User: The target is a SET domain-containing protein, and the binder is a nanobody. Both chains are numbered sequentially from their first residue, not by an antibody scheme.
Target: MMSLIEVKYISQKKGKGVFATRDIQKNALVDIAHVVPILNKEYKKIKRTVLYNYIYIWEDPKYFPEYKYAITLSISQFINHSYKPNIEYRNDYDNCVIKYHALHDIPKGEELTTNYNGVVLCKDSVWFKVE
Starting nanobody: QVQLQESGGGLVQPGGSLRLSCAASGSINDNSRMGWYRQTPGNQRELVATIVSDYNTIYADSLKGRFTISRENAENTVYLQMNSLKPEDTAIYYCKYLVIDDDDDLVTYWGQGTQVTVSS

The predicted pose of the binder on its target:
Amino acid sequence: MMSLIEVKYISQKKGKGVFATRDIQKNALVDIAHVVPILNKEYKKIKRTVLYNYIYIWEDPKYFPEYKYAITLSISQFINHSYKPNIEYRNDYDNCVIKYHALHDIPKGEELTTNYNGVVLCKDSVWFKVE
Amino acid sequence: QVQLQESGGGLVQPGGSLRLSCAASGSINDNSRMGWYRQTPGNQRELVATIVSDYNTIYADSLKGRFTISRENAENTVYLQMNSLKPEDTAIYYCKYLVIDDDDDLVTYWGQGTQVTVSS
């Protein structure tokens, strides 16, 4: 068991979450999420689907303005929202990944959270239940 | 609907410093991303830096360490501290405000631009 994080099913109401499998030190890299950029015109086809709930803001300077949206292919996609997060993410456009780092020490078993504001598009009622 | 007011540009000698500011007003919200881009004649606008929070910033690789972007708490004002300026930094600097509208689309607002000139 070498991974720092794991997905757990919390409940039917809350869905899934991501949890620390051991103590994580401040600034540790906990995950690298591979990004699938989505053309602006293709976003119009998916924004009314379940995929909307997983859309990240992605503005790669090399391809501006044709790309504003992306999805990630990682368990970090299940990290839930908090206004007092313990995880930050950093876009790495050159490698087409998002890197997730601990904002402070995270004890084993604690849920990982990040602030969705300015990061993901979803604003629906599921959003309010997480607070 | 969103208006951006840039300030702080001007003429500076090589090695000098400038601090740019951009205040957003109008139909604004905290679920937004702000940033700075720059443009030289004959070239496309290029990223300088973007920010959501102190913990979510992105810089152009060539500018990292010399420029610092920041955003005031509960304010819709973004700053760019530019140190150790070089003639190559001469450009028009544009403020950018990116927000999600009521139709779930990303909308981009640009400022009018502020000139930065670095010359001996």
Every structure and outcome discussed here is computed, taken from a model's own scoring of the interface, and nothing has been measured. The first design carries R33G + L106V. What do those two mutations do?

Expert: R33 sits in CDR1, where its side chain hydrogen-bonds to the backbone of the target's G118. L106 is in CDR3, packed against the target's I57, K68 and Y69, while its backbone hydrogen-bonds to Y69. With both changed, computed binding goes down, a plain loss, so the starting design remains the running best. The model cannot place this variant reliably, which leaves no new contacts to read. Glycine removes a whole side chain and valine is smaller than leucine, so lost contact is a likely reason, but the pair doesn't show which mutation matters more.

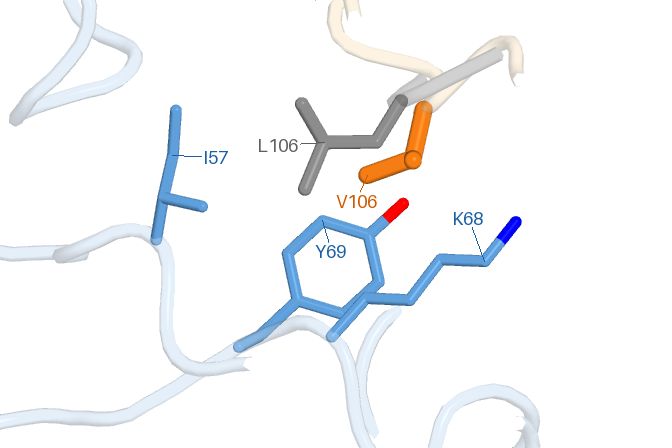
L106V in close-up, laid onto the earlier design's pose, with the old side chain in gray, the new one in orange and the target's I57, K68 and Y69 in blue. Throughout, dashed lines are the polar contacts of just the one model drawn; some don't hold up in repeat predictions, and the text doesn't count them.

User: Next is N56Q on the starting design. What was N56 doing?

Expert: Very little: this CDR2 residue only grazes the target's Y89 and V119. The predicted effect of the mutation is positive, a plain gain, and N56Q is carried forward. Q56 now lies against Y89, and its side chain hydrogen-bonds to Y89's backbone. Glutamine keeps asparagine's amide but is longer, which probably lets it reach the strand. Elsewhere, the binder's R33 gains a salt bridge with E59, while L47 loses its packing on P61.

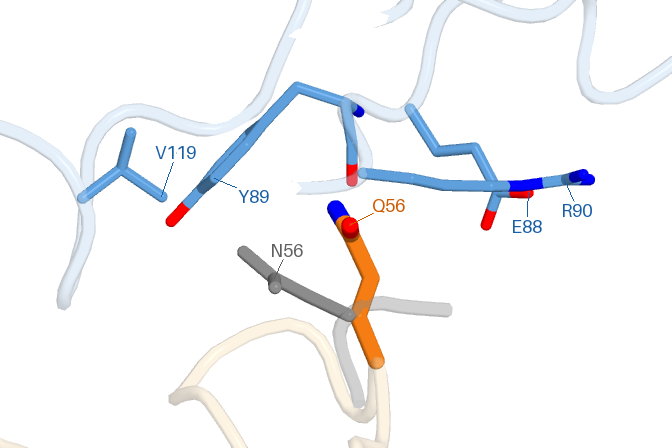
N56Q in close-up, with the target's E88, Y89, R90 and V119.

User: With Q56 in place, what about D102T in CDR3?

Expert: D102 has no steady contact with the target, although its aspartate neighbours D103, D104 and D105 do. The score hardly moves: the design is level with the running best, which stays as it is. T102 finds no steady contact either. Removing a negative charge here seems to cost nothing and earn nothing, as might be expected of a side chain that isn't engaged.

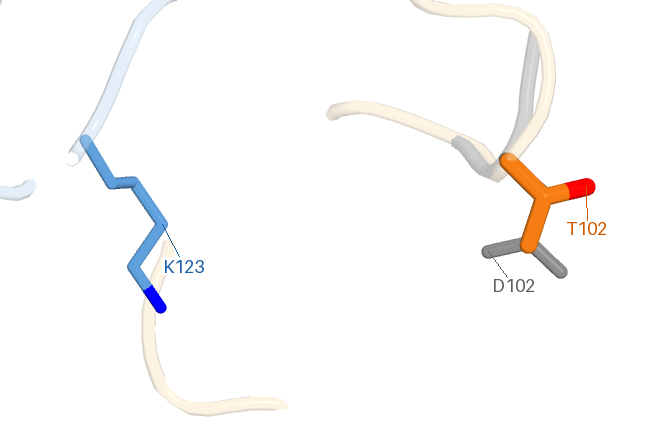
D102T in close-up, with the target's K123.

User: Now a double change in CDR1, S32R + R33Q. What do the old residues touch?

Expert: S32 only brushes G118. R33 is busier in the running best: it packs on I57, forms a salt bridge with E59, and hydrogen-bonds to Y89 and to the backbone of G118. By the score the new design is far superior, and both mutations are carried forward. R32 now packs on I57 and hydrogen-bonds to the backbone of V120, while Q33 keeps only light contact with I57 and E59. On the framework side, Y37 and L47 both engage P61, as does T50 in CDR2. A long, charged side chain at 32 may simply reach more of the target than serine can, but this design alone can't divide the credit between the two mutations.

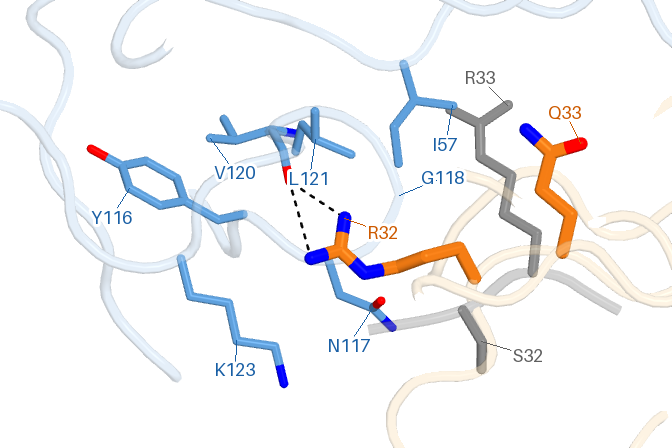
S32R + R33Q in close-up, with the target's I57, Y116, N117, G118, V120, L121 and K123.

User: I100L looks tiny. Does it register?

Expert: I100 is a CDR3 residue packed on the target's L121. The modelled interaction gets stronger, a plain improvement, and L100 joins the running best. The listed contact is unchanged, since L100 also packs on L121, so the contacts don't really explain the gain. Leucine and isoleucine are equally greasy but branch differently, and a better fit against L121 is a reasonable guess.

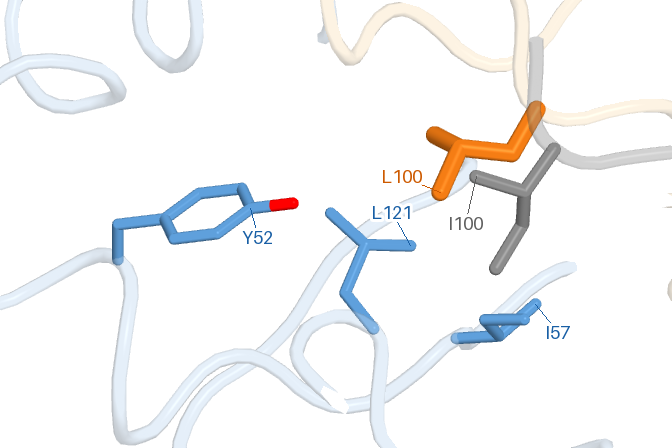
I100L in close-up, with the target's Y52, I57 and L121.

User: Then Y55I, in CDR2. What does the tyrosine hold?

Expert: Y55 packs on E88 and N115, two polar target residues. Replacing it sends computed binding down sharply, so Y55 is kept. I55 packs on Y89 instead, and the neighbouring Q56 loses its packing on N91. Tyrosine is large and aromatic with a polar hydroxyl, so it probably suits this polar surface better than a smaller, purely greasy isoleucine.

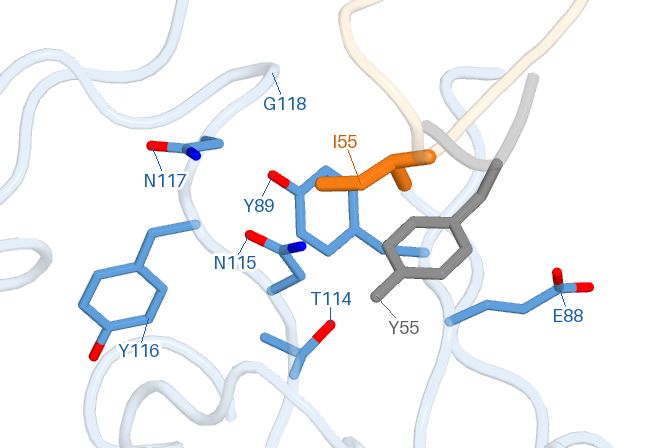
Y55I in close-up, with the target's E88, Y89, T114, N115, Y116, N117 and G118.

User: What about T108D, late in CDR3?

Expert: T108 makes only light contact with E59 and K68, which carry opposite charges. The outcome is neutral: this design scores about the same as the running best, which doesn't change. D108 forms a salt bridge with K68 and packs on F64, but it also places a negative charge near E59. Attraction and repulsion may roughly cancel. The binder's Y37 and T50 also lose their contacts with P61 here, without a visible penalty overall.

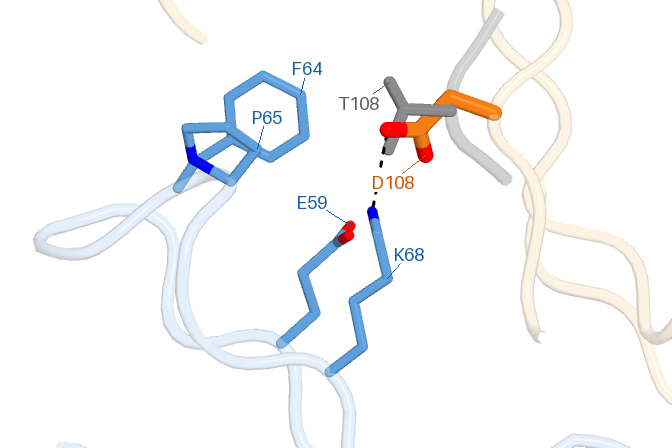
T108D in close-up, with the target's E59, F64, P65 and K68.

User: Two CDR3 mutations together now: L98H + D104E. Where do L98 and D104 sit?

Expert: L98 packs on K68. D104 is more deeply involved: it forms a salt bridge with R48, hydrogen-bonds to Y52 and packs on it, and its backbone hydrogen-bonds to Y43. Together the mutations are strongly inferior by the score, and neither is kept. H98 turns to E59, packing and hydrogen-bonding there. E104 keeps the backbone bond to Y43 and the packing on Y52, but loses the salt bridge and the side-chain hydrogen bond. Glutamate has the same charge as aspartate but is longer, so it may not fit the same spot. How much of the loss belongs to each mutation is unresolved.

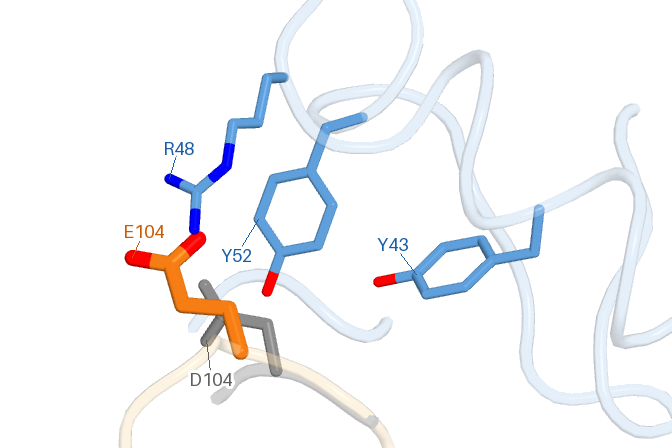
D104E in close-up, with the target's Y43, R48 and Y52.

User: And V52P, back in CDR2?

Expert: V52 has light contact with N91, Y93, G118 and V119. The predicted effect is strongly negative, and V52 stays. P52 packs on N117, but the whole pose shifts, and Y55 loses its packing on E88. Proline is rigid and restricts the backbone, so it may disturb the loop's shape, a cost that one new contact doesn't repay.

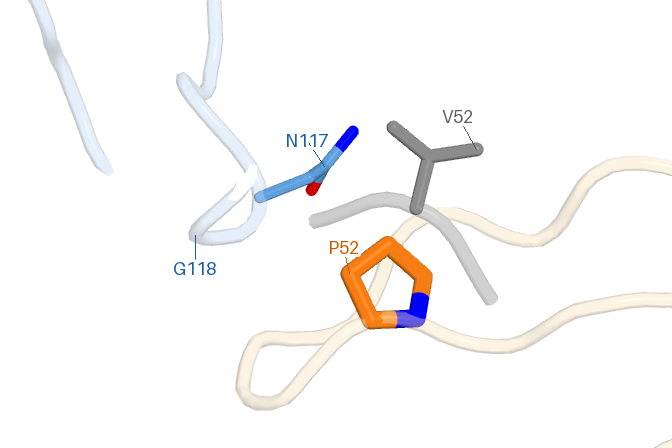
V52P in close-up, the old binder laid onto the new pose, with the target's N117 and G118.

User: D54H is close by. What did D54 contribute?

Expert: Only slight contact with N115 and N117. Even so, the modelled interaction gets much weaker, and D54 is retained. H54 still grazes N115. Y37 and T50 lose their contacts with P61, but the same losses came with T108D, which scored level, so they aren't a convincing cause. The contacts leave this large drop unexplained.

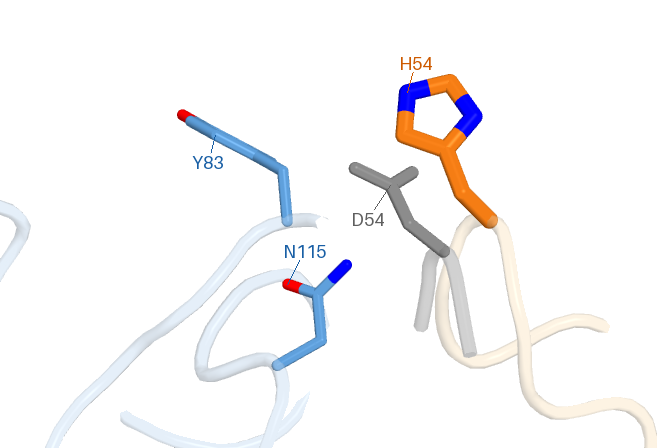
D54H in close-up, the old binder laid onto the new pose, with the target's Y83 and N115.

User: R32S puts serine back at 32 while keeping Q33. What is at stake?

Expert: In the running best, R32 packs on I57 and L121, and its side chain hydrogen-bonds to the backbones of V120 and L121. Without it, computed binding falls, a plain loss, so R32 stays. S32 merely grazes G118. Its neighbour N31 picks up hydrogen bonds to the backbones of G118 and V120 and packs on K123, which evidently doesn't make up the difference. Serine is probably too short to replace arginine's reach. This also helps with the earlier double change: with Q33 present, arginine at 32 is worth having. What Q33 adds is still unknown.

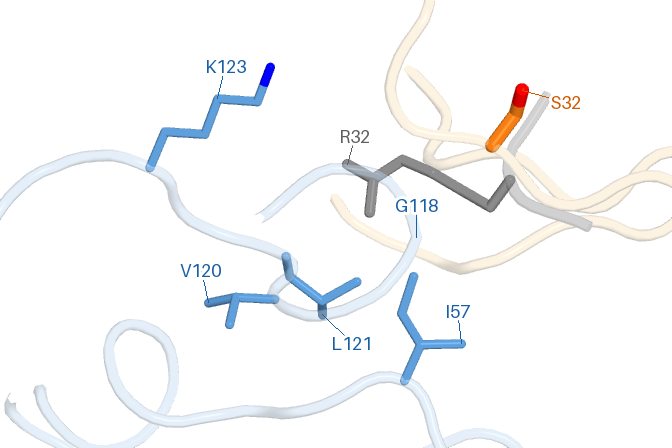
R32S in close-up, with the target's I57, G118, V120, L121 and K123.

User: L106 comes up again, this time as L106Q. What does it touch now?

Expert: L106 packs on I57, K68, Y69 and L121, and its backbone hydrogen-bonds to Y69. The mutation is far inferior by the score, and L106 remains. The model finds no dependable placement for this variant, so there are no new contacts to compare. Glutamine is about as long as leucine but polar, and burying it among greasy neighbours such as I57 and L121 is a likely cost.

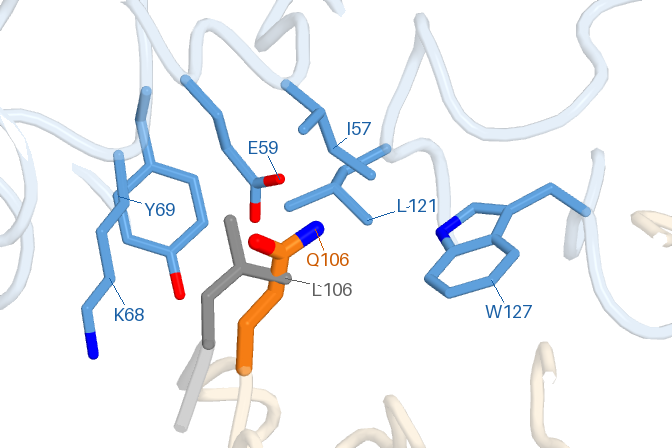
L106Q in close-up, with the target's I57, E59, K68, Y69, L121 and W127.

User: L98K tests position 98 alone. What happens?

Expert: The leucine packs on K68, with E59 nearby. Computed binding drops heavily, and L98 is kept. Again the model gives no placement worth trusting. Lysine brings a positive charge towards K68, and repulsion is a plausible reason. Two polar replacements have now done badly at 98, though the histidine was tested only alongside D104E.

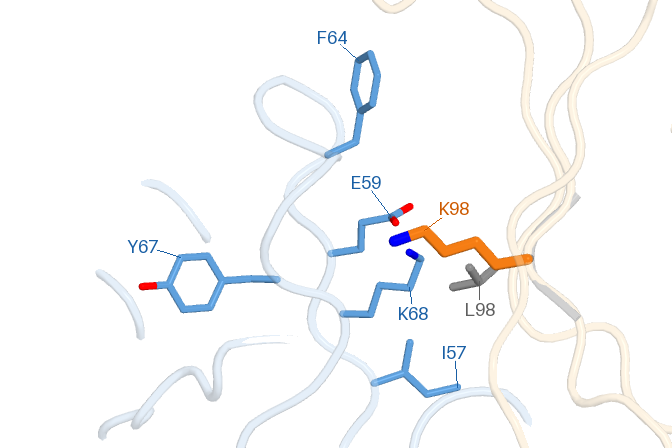
L98K in close-up, laid onto the earlier design's pose, with the target's I57, E59, F64, Y67 and K68.

User: What of S53V, in CDR2?

Expert: S53 lies lightly against Y89, N117 and V119. The predicted effect is negative, and large, so the serine stays. V53 touches N117 and G118 just as lightly. Around it, Y37, L47 and T50 all lose P61, while Q33 gains a hydrogen bond to the backbone of G118. Valine is bulkier and greasier than serine, which may not suit this spot, but the contacts give no firm explanation.

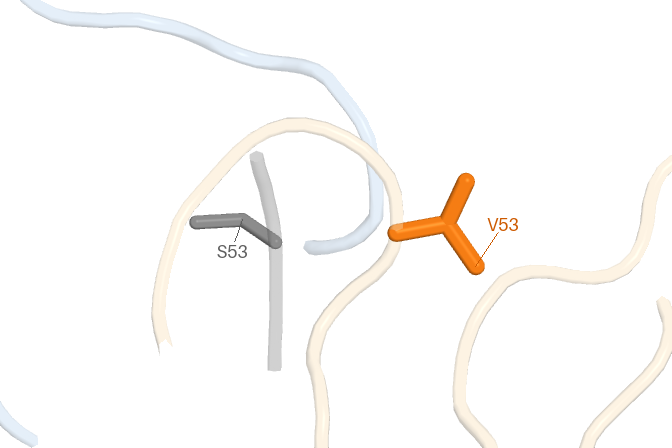
S53V in close-up, the old binder laid onto the new pose, with no target residue close enough to be drawn.

User: Does S53D, a polar choice at the same position, behave differently?

Expert: It starts from the same light contacts with Y89, N117 and V119, and it too makes the modelled interaction much weaker. S53 is kept. D53 still grazes Y89 and V119, and no other contact is reported lost, so the contacts don't account for the fall. Aspartate is larger than serine, as valine is, so limited room is one possibility that fits both results.

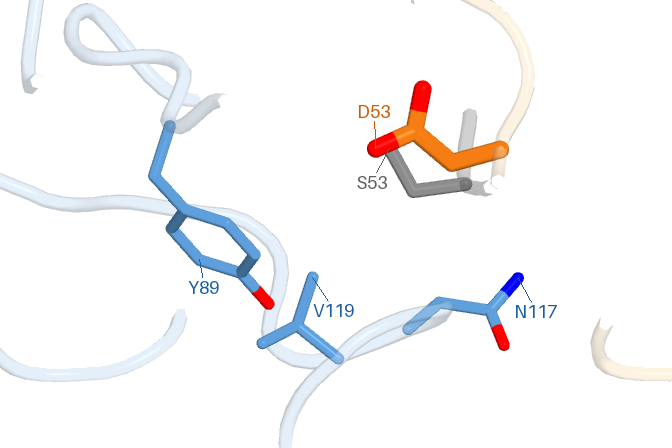
S53D in close-up, with the target's Y89, N117 and V119.

User: And T108E, one carbon longer than the aspartate tried there before?

Expert: T108 is still the residue in light contact with E59 and K68. This time the score falls a long way, and T108 stays. E108 sits near the like-charged E59 and packs on K68, but forms no salt bridge with it. D108 did form one, and scored level. Repulsion from E59 without that compensation is a plausible reason for the difference.

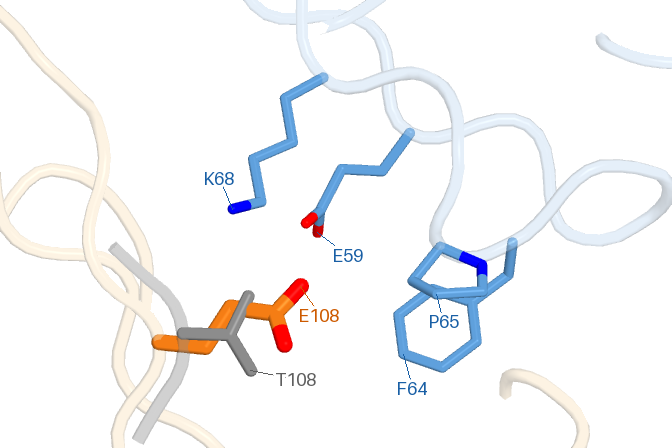
T108E in close-up, with the target's E59, F64, P65 and K68.

User: Which design finishes as the best, and how does it differ from the start?

Expert: It is the one carrying S32R + R33Q + N56Q + I100L. Its computed binding is far superior to the starting design's, and the model is confident of the interface, though whether it binds in reality is unknown.
Final nanobody: QVQLQESGGGLVQPGGSLRLSCAASGSINDNRQMGWYRQTPGNQRELVATIVSDYQTIYADSLKGRFTISRENAENTVYLQMNSLKPEDTAIYYCKYLVLDDDDDLVTYWGQGTQVTVSS

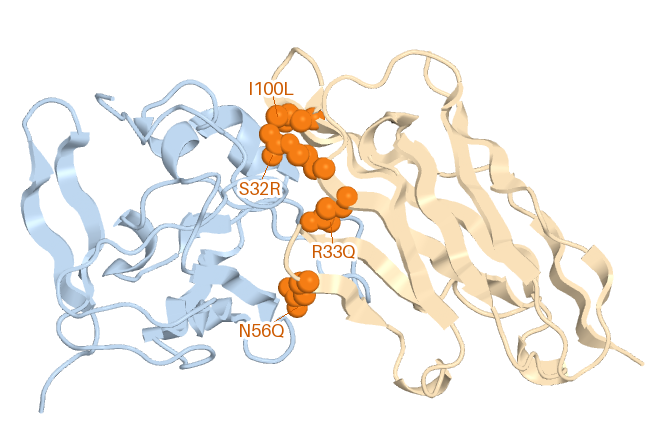
The whole final complex, with the target in pale blue, the binder in pale orange and the side chains that differ from the start as orange spheres.

User: So what does this target want from a binder?

Expert: The predictions favor a greasy CDR3 core. L106 sits among I57, K68, Y69 and L121, and L98 on K68; polar replacements at either position are costly. L100 against L121 is preferred to isoleucine.

Around that core, charges should be matched. The binder's D103, D104 and D105 face K47 and R48, and K96 pairs with E59. These pairings look sensible, but no mutation tests them alone; D104E was tried only with L98H. At 108, a small neutral threonine is safe, aspartate is tolerated and glutamate is not, so extra negative charge near E59 is a risk.

In CDR1, position 32 favors a long arginine that reaches I57, L121 and the backbones of V120 and L121. Glutamine at 33 comes with the best design, but its own value is untested.

In CDR2, position 56 favors glutamine, long enough to hydrogen-bond to the target's strand backbone, and 55 favors tyrosine over isoleucine against E88 and N115. V52, S53 and D54 are best left alone: proline at 52, valine or aspartate at 53, and histidine at 54 all score much worse, even though the original residues touch the target only lightly. A light contact, then, doesn't mean a position is free to change.